# An antibody Fv against the Phenylobacterium NlpE N-terminal domain-containing protein

The target is the copper resistance protein NlpE N-terminal domain-containing protein from Phenylobacterium.

Target sequence: MKPLLAALTAVALTAACAPAAPPETAEAPAAAASADPAAPQVGTYEGVLPCADCPGIRTRLTLEGPPGHRYRLERTYLERSPEPFVEEGVYYILRGSAADPDATVFELGADSGEYFQRTGPDELVKLDREMAPIASSANLSLRRVR

Starting heavy (HC) and light (LC) variable domains, each numbered sequentially: VH: EVQLVESGGGLVQPGGSLRLSCAASGFTIRSYWMHWVRQAPGKGLEWVGWINIAAGTTDYADSVKGRFTISADTSKNTAYLQMNSLRAEDTAVYYCARGQSWLRYWGQGTLVTVSS VL: DIQMTQSPSSLSASVGDRVTITCRASQDVDVFLAWYQQKPGKAPKLLIYSIYNLESGVPSRFSGSGSGTDFTLTISSLQPEDFATYYCQQAYSSPYTFGQGTKVEIK

The predicted pose of the binder on its target:
């Protein structure tokens, strides 16, 4: 059931003429104030995650370091809407996922049900609302781009 | 608003059994790990165990392993601590708490006294 | 098991004093170190998580620091409501052990 979503008319149109704008360099939010070894998660991660009703969801997640531990999550539903849906807040660092008691997991917002597991220095993998692996052969990874 | 309320504490003889309940409101316990932590009179905090309700897995401190069992009934939004083969050193206030690594929400505690 | 050792076991201080409590882990616990405050007859309250971060509603006079195995809780200017027992806890690996506690008393 996920049409997602709504959005749509991507209508190409636009795409064409807005060269640019978009990515508007949303990259503006640089990585955290510093590449602190005590905060190795800091950075921006991107990937195209599965979408039931569209070719994919371009997902960009920026994690900031202490003391705030803030995040910004941008999701663009490809071929549906050119504008990303943006969510911001505080993230929490958890120990243990449903499958791995030694996992490092990031919860985006208190009681949100949104979880990403750190699976390498440059990789995060989406988990389901139970903090379990999502049963799918599709890509669930975000890769560090900054 | 998140609330946890423990119940079921009381006086019990060594070797006896007791079951504590942790009734949760303001959230669905299936989505979180639930912990039990105890505190003997005048002493510090001792972690007892956790349950990952979604995965159906548990772990316990060595001092209680084999004697205590944590379970949950999601239809009642309640976690349980079954304590068997109780000993005097199990006398404590027992707290339930919610969290993976950080125990943000705690109940008020329920006292268990193990004494002849 | 990872042992957590707090120092001191107790201390006496006056309102306005700077108070420092230390916690040593028997092995590296990454960022999985928290501090709790407990007042008599009450449940513990989370103060600081991930070594440095204040829980919502916790006054800015509380701060955490450290890395590796050595961690510190600091209260920059002690207030009357801060007289309590403080516990560190590692959440790196089960069992999730607490330090033995530090009681902060009014002088």
């Amino acid at each position: 059931m996920k049409p997602l979503l709504a959005a749509l008319t991507a209508v190409a149109l636009t795409a064409a003429c807005a060269p640019a704008a978009p990515p508007e360099t949303a990259e503006a939010p640089a990585a955290a104030a510093s590449a602190d070894p005590a905060a190795p998660q800091v950075g921006t991660y991107e990937g195209v995650l599965p979408c039931a009703d569209c070719p994919g969801i371009r997902t960009r997640l920026t994690l900031e370091g202490p003391p705030g531990h803030r995040y910004r999550l941008e999701r663009t539903y490809l071929e549906r809407s050119p504008e990303p849906f943006v969510e911001e807040g505080v993230y929490y660092i958890l120990r243990g996922s449903a499958a791995d008691p030694d996992a490092t997991v990031f919860e985006l917002g208190a009681d949100s049900g949104e979880y990403f597991q750190r699976t390498g220095p440059d990789e995060l993998v989406k988990l389901d609302r139970e903090m379990a692996p999502i049963a799918s052969s599709a890509n669930l990874s975000l890769r560090r781009v900054r | 608003e998140v609330q946890l309320v423990e119940s079921g504490g009381g006086l019990v003889q060594p070797g006896g059994s007791l079951r504590l309940s942790c009734a949760a409101s303001g959230f669905t316990i299936r989505s979180y790990w639930m912990h039990w932590v105890r505190q003997a009179p005048g002493k510090g905090l001792e972690w007892v165990g956790w349950i990952n309700i979604a995965a159906g897995t548990t772990d316990y401190a060595d001092s209680v392993k084999g004697r205590f069992t944590i379970s949950a009934d999601t239809s009642k939004n309640t976690a349980y601590l079954q304590m068997n083969s109780l000993r005097a050193e199990d006398t404590a206030v027992y707290y339930c708490a919610r969290g993976q690594s950080w125990l943000r929400y705690w109940g008020q505690g329920t006292l268990v006294t193990v004494s002849s | 098991d990872i042992q957590m050792t707090q120092s001191p076991s107790s201390l006496s201080a006056s309102v306005g004093d700077r108070v420092t409590i230390t916690c040593r882990a028997s092995q590296d616990v990454d960022v999985f170190l928290a501090w709790y405050q407990q007042k008599p007859g009450k449940a513990p309250k989370l103060l600081i998580y991930s070594i440095y971060n204040l829980e919502s509603g916790v006054p800015s006079r509380f701060s955490g620091s450290g890395s590796g195995t050595d961690f510190t809780l600091t209260i920059s200017s002690l207030q009357p409501e801060d007289f309590a027992t403080y516990y560190c806890q590692q959440a790196y690996s089960s069992p999730y052990t607490f330090g033995q506690g530090t009681k902060v008393e009014i002088k």

All structures and effects described here are computed predictions, and none has been confirmed by experiment.

## The CDR-H1, CDR-H2, CDR-L1 and CDR-L3 loops

HC S31G + LC V31F probably impairs binding severely compared with the starting design, our first baseline. HC S31 in CDR-H1 only grazes target Y115 and E130, while LC V31 in CDR-L1 rests against target I93. The candidate cannot be placed reliably on the target, so its contacts are unknown. Glycine may loosen its loop, or phenylalanine may crowd I93, but the effects cannot be separated. The baseline stays.

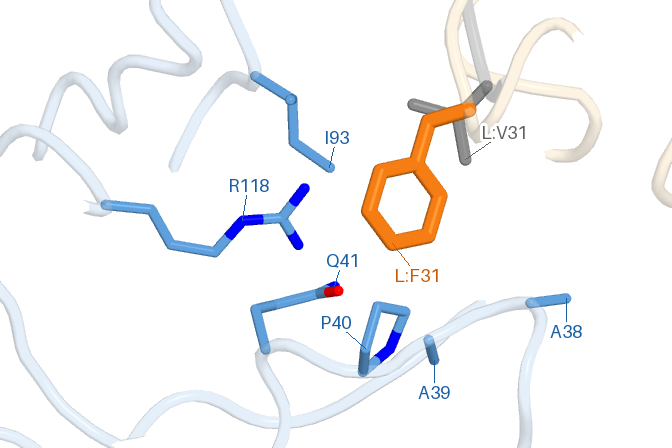
LC V31F near target I93, Q41 and R118, with the old side chain in gray, the new one in orange and target residues in blue. The close-ups each come from a single predicted structure, whose polar contacts are dashed; the discussion ignores those that don't recur across predictions.

Introduced into the binder, HC A54Y + LC F32N + LC A91V gives a predicted affinity that is badly compromised. In the baseline, HC A54 in CDR-H2 lies against target E130, LC F32 covers target I93 and R95, and LC A91 in CDR-L3 brushes R95. Again no dependable complex emerges. Asparagine gives up a broad nonpolar face, and the other changes add bulk where there may be little room. None is kept.

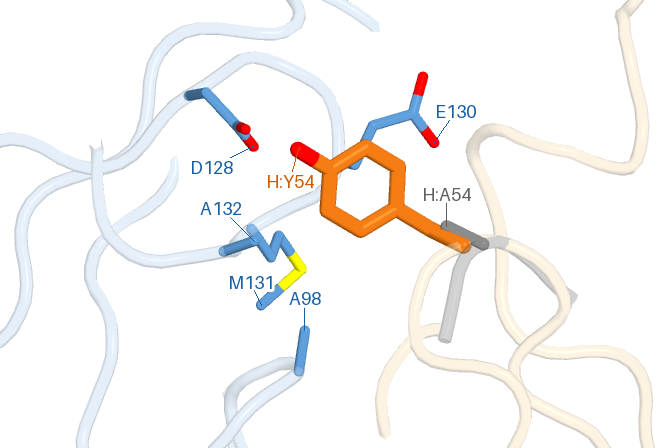
HC A54Y, laid onto the baseline pose, near target D128, E130 and M131.

With HC A55I + LC Y92V introduced, the predicted affinity for the target falls. HC A55 in CDR-H2 normally meets target A98, and LC Y92 in CDR-L3 leans on target R95 while hydrogen-bonding to it through its own backbone. Valine could keep that bond, but cannot replace a flat ring beside an arginine. This explanation is tentative, since the candidate's position is uncertain and isoleucine may also fit poorly. Both changes are dropped.

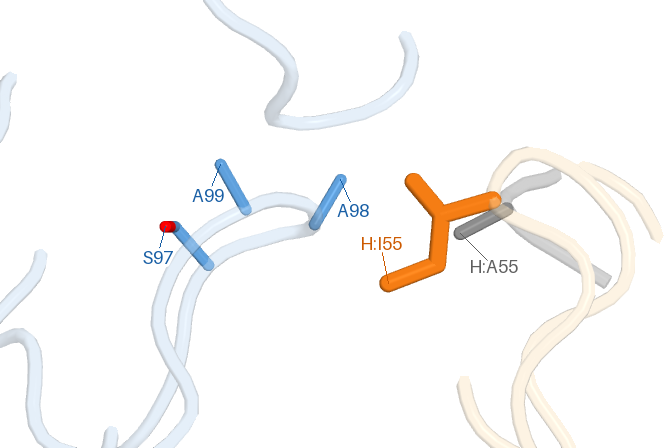
HC A55I, laid onto the baseline pose, beside target S97, A98 and A99.

## CDR-L2 and its neighbors across the interface

Relative to the baseline, LC N53P makes the predicted interaction stronger. The asparagine in CDR-L2 touches target H69 and hydrogen-bonds to it. Proline gives up the bond but sits against both target H69 and Y92. Elsewhere, HC R104 gains a salt bridge to target E107, HC Y105 a hydrogen bond to target D111, and LC F32 a contact with target L94.

Proline restricts the backbone, so it may hold the loop in a shape that seats the whole Fv better. Notice that losing a hydrogen bond need not be costly. This candidate becomes the baseline.

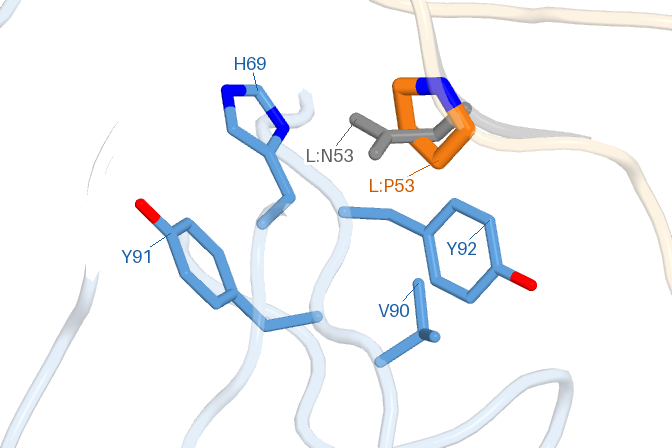
LC N53P near target H69 and Y92, with the old binder laid onto the new pose.

HC W33F + HC Q100H + LC P53L probably impairs binding a great deal. HC W33 in CDR-H1 lies against target P101, whereas the smaller phenylalanine only skims target G96 and S97. At HC 100 in CDR-H3, histidine keeps glutamine's contact with target M131 but loses G96. Leucine at LC 53 keeps target H69 but loses Y92.

LC F32 and LC Y49 also leave target L94, and HC S31 loses a hydrogen bond to target E130. Every changed site fits less closely, so this candidate singles out no culprit. The baseline stands.

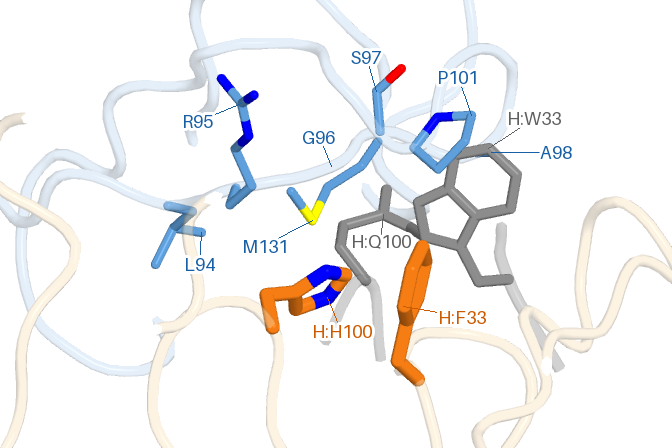
HC Q100H and HC W33F around target L94, G96, S97, P101 and M131.

## The charged patches and the strand around target I93

Introduced into the binder, HC S31E + HC Y105R gives a predicted affinity that is improved. At HC 31, serine's hydrogen bond to target E130 is exchanged for a salt bridge from glutamate to target R129, while HC R30 settles against E130. At HC 105 in CDR-H3, arginine turns a hydrogen bond with target D111 into a salt bridge.

Both new side chains meet an opposite charge. That plausibly outweighs the contacts that HC W102 and LC Y49 lose with target L94, and the bond LC Y49 loses with target E107. The pair is carried forward, with neither earning separate credit.

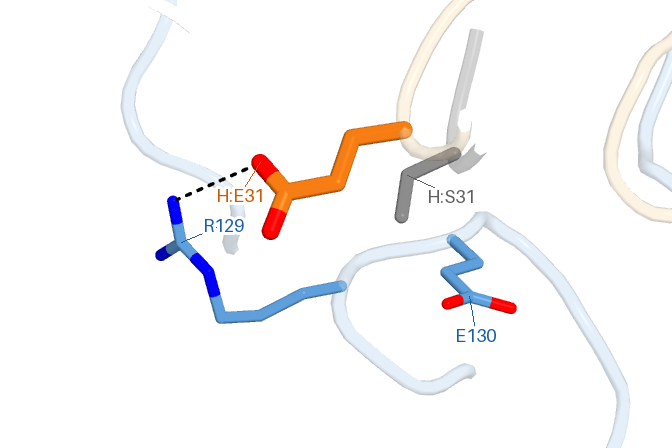
HC S31E beside target R129 and E130, with the old binder laid onto the new pose.

With HC R98K + LC S50D + LC Y92F introduced, the predicted affinity rises. Lysine at HC 98 in CDR-H3 preserves the salt bridge to target D111, and phenylalanine at LC 92 preserves tyrosine's contacts with target R95. In CDR-L2, LC S50 simply touches target I93. Aspartate also reaches target H69 and hydrogen-bonds to the I93 backbone, where an exposed amide could suit a carboxylate.

HC Y32, A54 and A55 gain contacts with target D111, E130 and A98, respectively. Some contacts disappear, including the salt bridge from HC R105 to D111. All three changes enter the baseline.

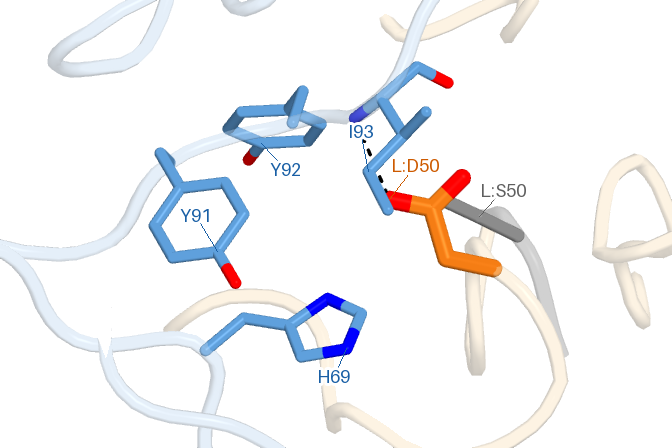
LC S50D beside target H69, Y92 and I93.

Relative to this baseline, LC F92Y makes the predicted interaction neither stronger nor weaker. Both rings lie against target R95, and both residues make the same backbone hydrogen bond. The hydroxyl appears dispensable, which suggests that the preceding gain comes from HC R98K, LC S50D or both. Phenylalanine stays.

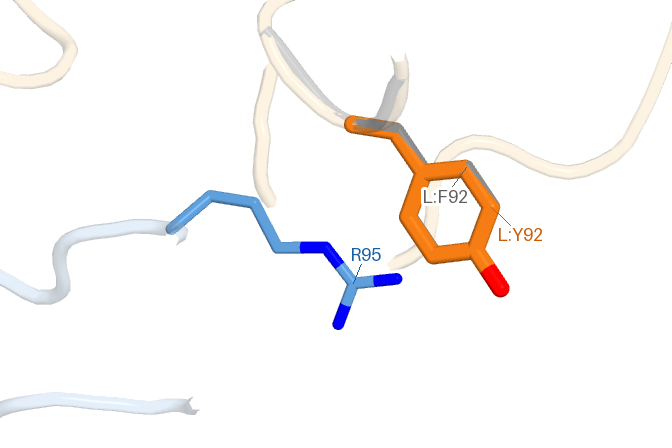
LC F92Y next to target R95.

## The surfaces facing target D111 and Y92

HC Y32D + LC Y49I + LC Y96N probably impairs binding. HC Y32 in CDR-H1 rests against target D111, so aspartate there brings two negative charges together. Isoleucine at framework position LC 49 still touches target Y92, while asparagine at LC 96 in CDR-L3 loses tyrosine's faint contact with target R95.

HC Q100 gains hydrogen bonds to the target backbone at R95 and G96, but HC R104 leaves target Y92 and LC D50 leaves target H69. Charge repulsion is the most obvious suspect, although it is not tested alone. The baseline is retained.

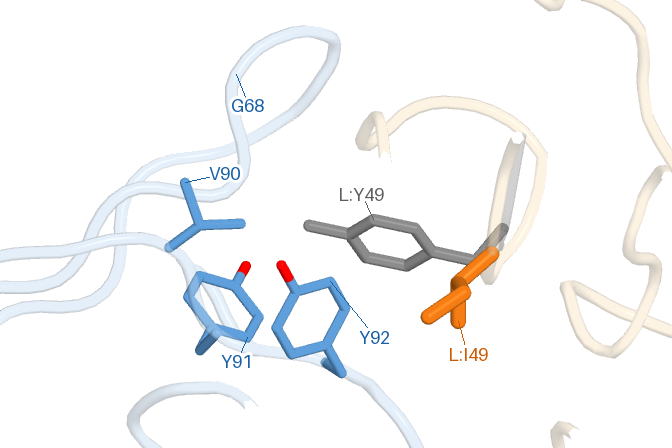
LC Y49I near target V90, Y91 and Y92.

Introduced on its own, LC Y49Q gives a predicted affinity that is essentially conserved. Glutamine lies against target Y92, as tyrosine does. Nearby contacts reshuffle: HC S101 moves from target L94 to R95, and LC D50 now hydrogen-bonds to target H69 and touches Y92, which HC R104 leaves. An aromatic ring seems unnecessary at LC 49, but without a gain the baseline keeps its tyrosine.

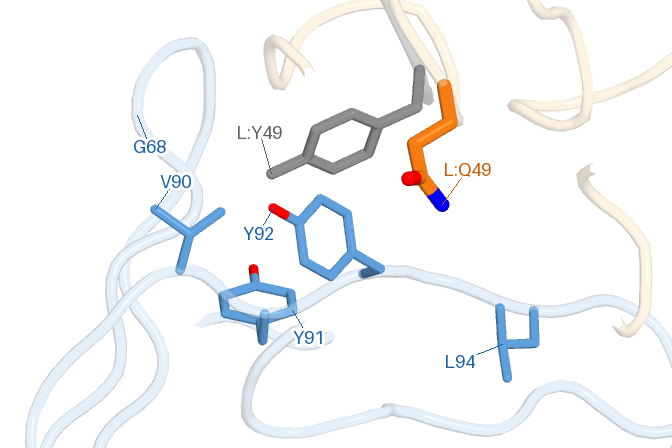
LC Y49Q near target V90, Y92 and L94.

## The loops flanking CDR-H3

With HC A55M + LC V31L introduced, the predicted affinity falls sharply. Methionine still meets target A98 and leucine still meets target I93, so the losses lie elsewhere. HC E31 loses its salt bridge to target R129, HC R30 no longer lies against target E130, and HC S101 leaves target L94. Larger side chains may prop the surfaces apart, which would also fit the earlier candidates containing HC A55I and LC V31F. Neither change is kept.

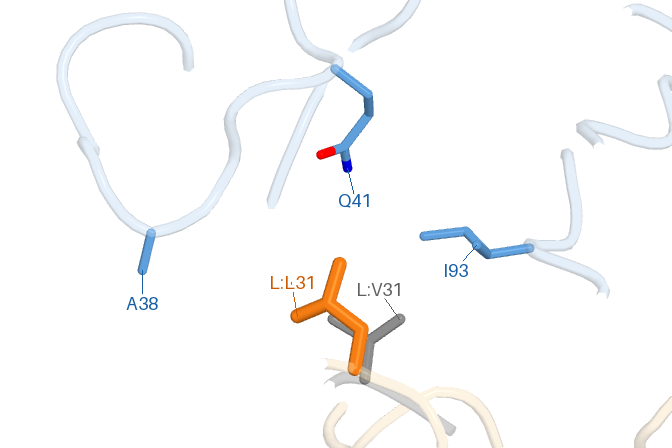
LC V31L near target A38, Q41 and I93.

Relative to the baseline, LC P53L makes the predicted interaction much weaker. Proline nestles against target G68 and H69, whereas leucine touches only H69, and the Fv shifts on the target. New contacts from HC W50 and HC Q100 come with the loss of the salt bridge between HC E31 and target R129, and of contacts from HC R30 and HC Y32.

Because leucine is also nonpolar, proline's advantage probably lies in its shape and rigidity. This change could also account for much of the earlier loss in the candidate that contained it. Proline stays.

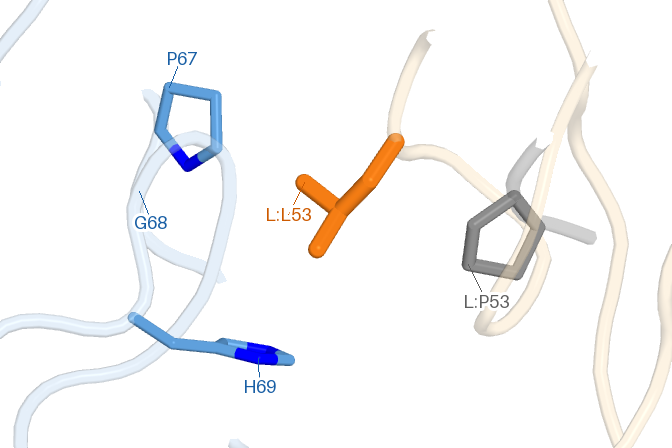
LC P53L beside target P67, G68 and H69.

LC F32Q + LC F92L probably impairs binding severely. LC F32 spans target I93, L94 and R95, and LC F92 also lies along R95. With both rings gone, the prediction finds no trustworthy binding position. Aromatic faces suit this mix of nonpolar side chains and arginine, and every candidate that removes either ring fares worse, though always with other changes present. The baseline is unchanged.

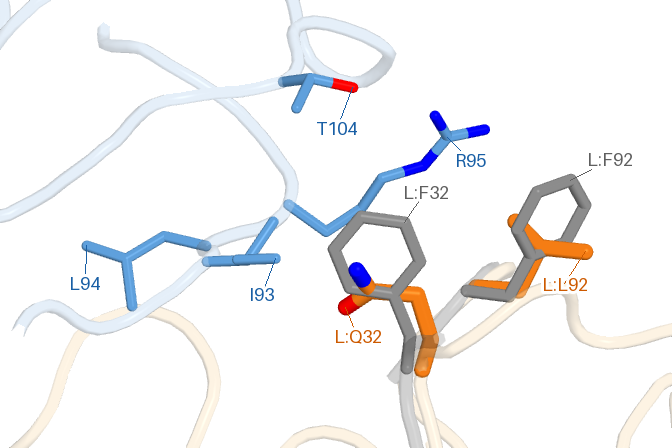
LC F32Q and LC F92L, laid onto the baseline pose, around target I93, L94 and R95.

Introduced into the binder, HC E31D + LC D50S gives a predicted affinity that is greatly compromised. Aspartate at HC 31 keeps glutamate's charge but is shorter, and it sits near the negative target E130 instead of pairing with R129. Serine at LC 50 still touches target I93 but loses the backbone hydrogen bond and the contact with target H69.

The LC gains contacts around target Y92 and L94, while HC Y32, A54 and A55 lose theirs. Either change could drive the loss, and neither is adopted.

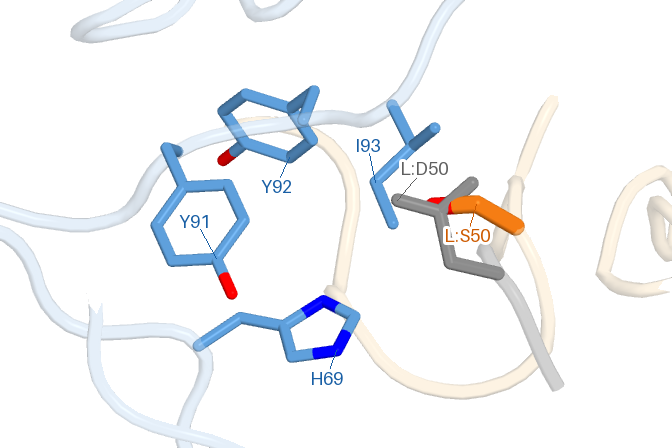
LC D50S beside target H69, Y92 and I93.

## The whole interface

The best design carries HC S31E + HC R98K + HC Y105R + LC S50D + LC N53P + LC Y92F. It is predicted to bind far better than the starting design, with a confidently modelled interface.

Final sequences: VH: EVQLVESGGGLVQPGGSLRLSCAASGFTIREYWMHWVRQAPGKGLEWVGWINIAAGTTDYADSVKGRFTISADTSKNTAYLQMNSLRAEDTAVYYCAKGQSWLRRWGQGTLVTVSS VL: DIQMTQSPSSLSASVGDRVTITCRASQDVDVFLAWYQQKPGKAPKLLIYDIYPLESGVPSRFSGSGSGTDFTLTISSLQPEDFATYYCQQAFSSPYTFGQGTKVEIK

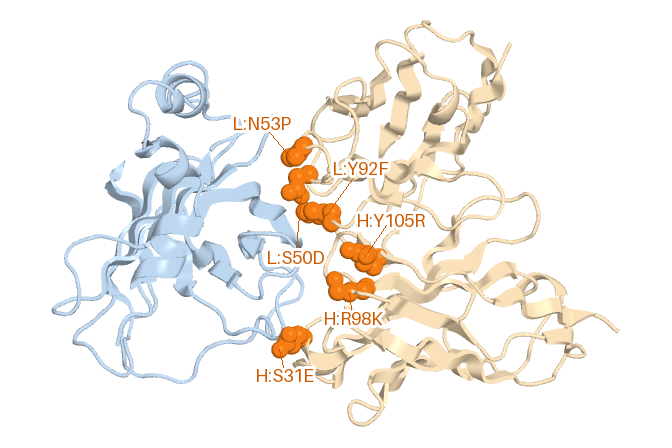
The final complex, with the target in pale blue, the binder in pale orange and side chains that differ from the start as orange spheres.

The predictions favor a binder that covers the target stretch from Y92 to R95. Aromatic rings at LC 32 and LC 92 lie over its side chains, with phenylalanine or tyrosine serving equally at LC 92. LC D50, HC S101 and HC W102 hydrogen-bond to its backbone. LC 49 accepts tyrosine or glutamine, while proline at LC 53, against target G68 and H69, has the clearest individual support.

Around this core, the predictions favor matched charges: HC R30 with target E130, a long acidic side chain at HC 31 with target R129, HC K98 with target D111, and HC R104 with target E107 and D111. They argue against leucine at LC 53. Less certainly, because the changes come in groups, they also argue against aspartate at HC 31 or HC 32, extra bulk at HC 54, HC 55 or LC 31, and removing the rings that cover target R95.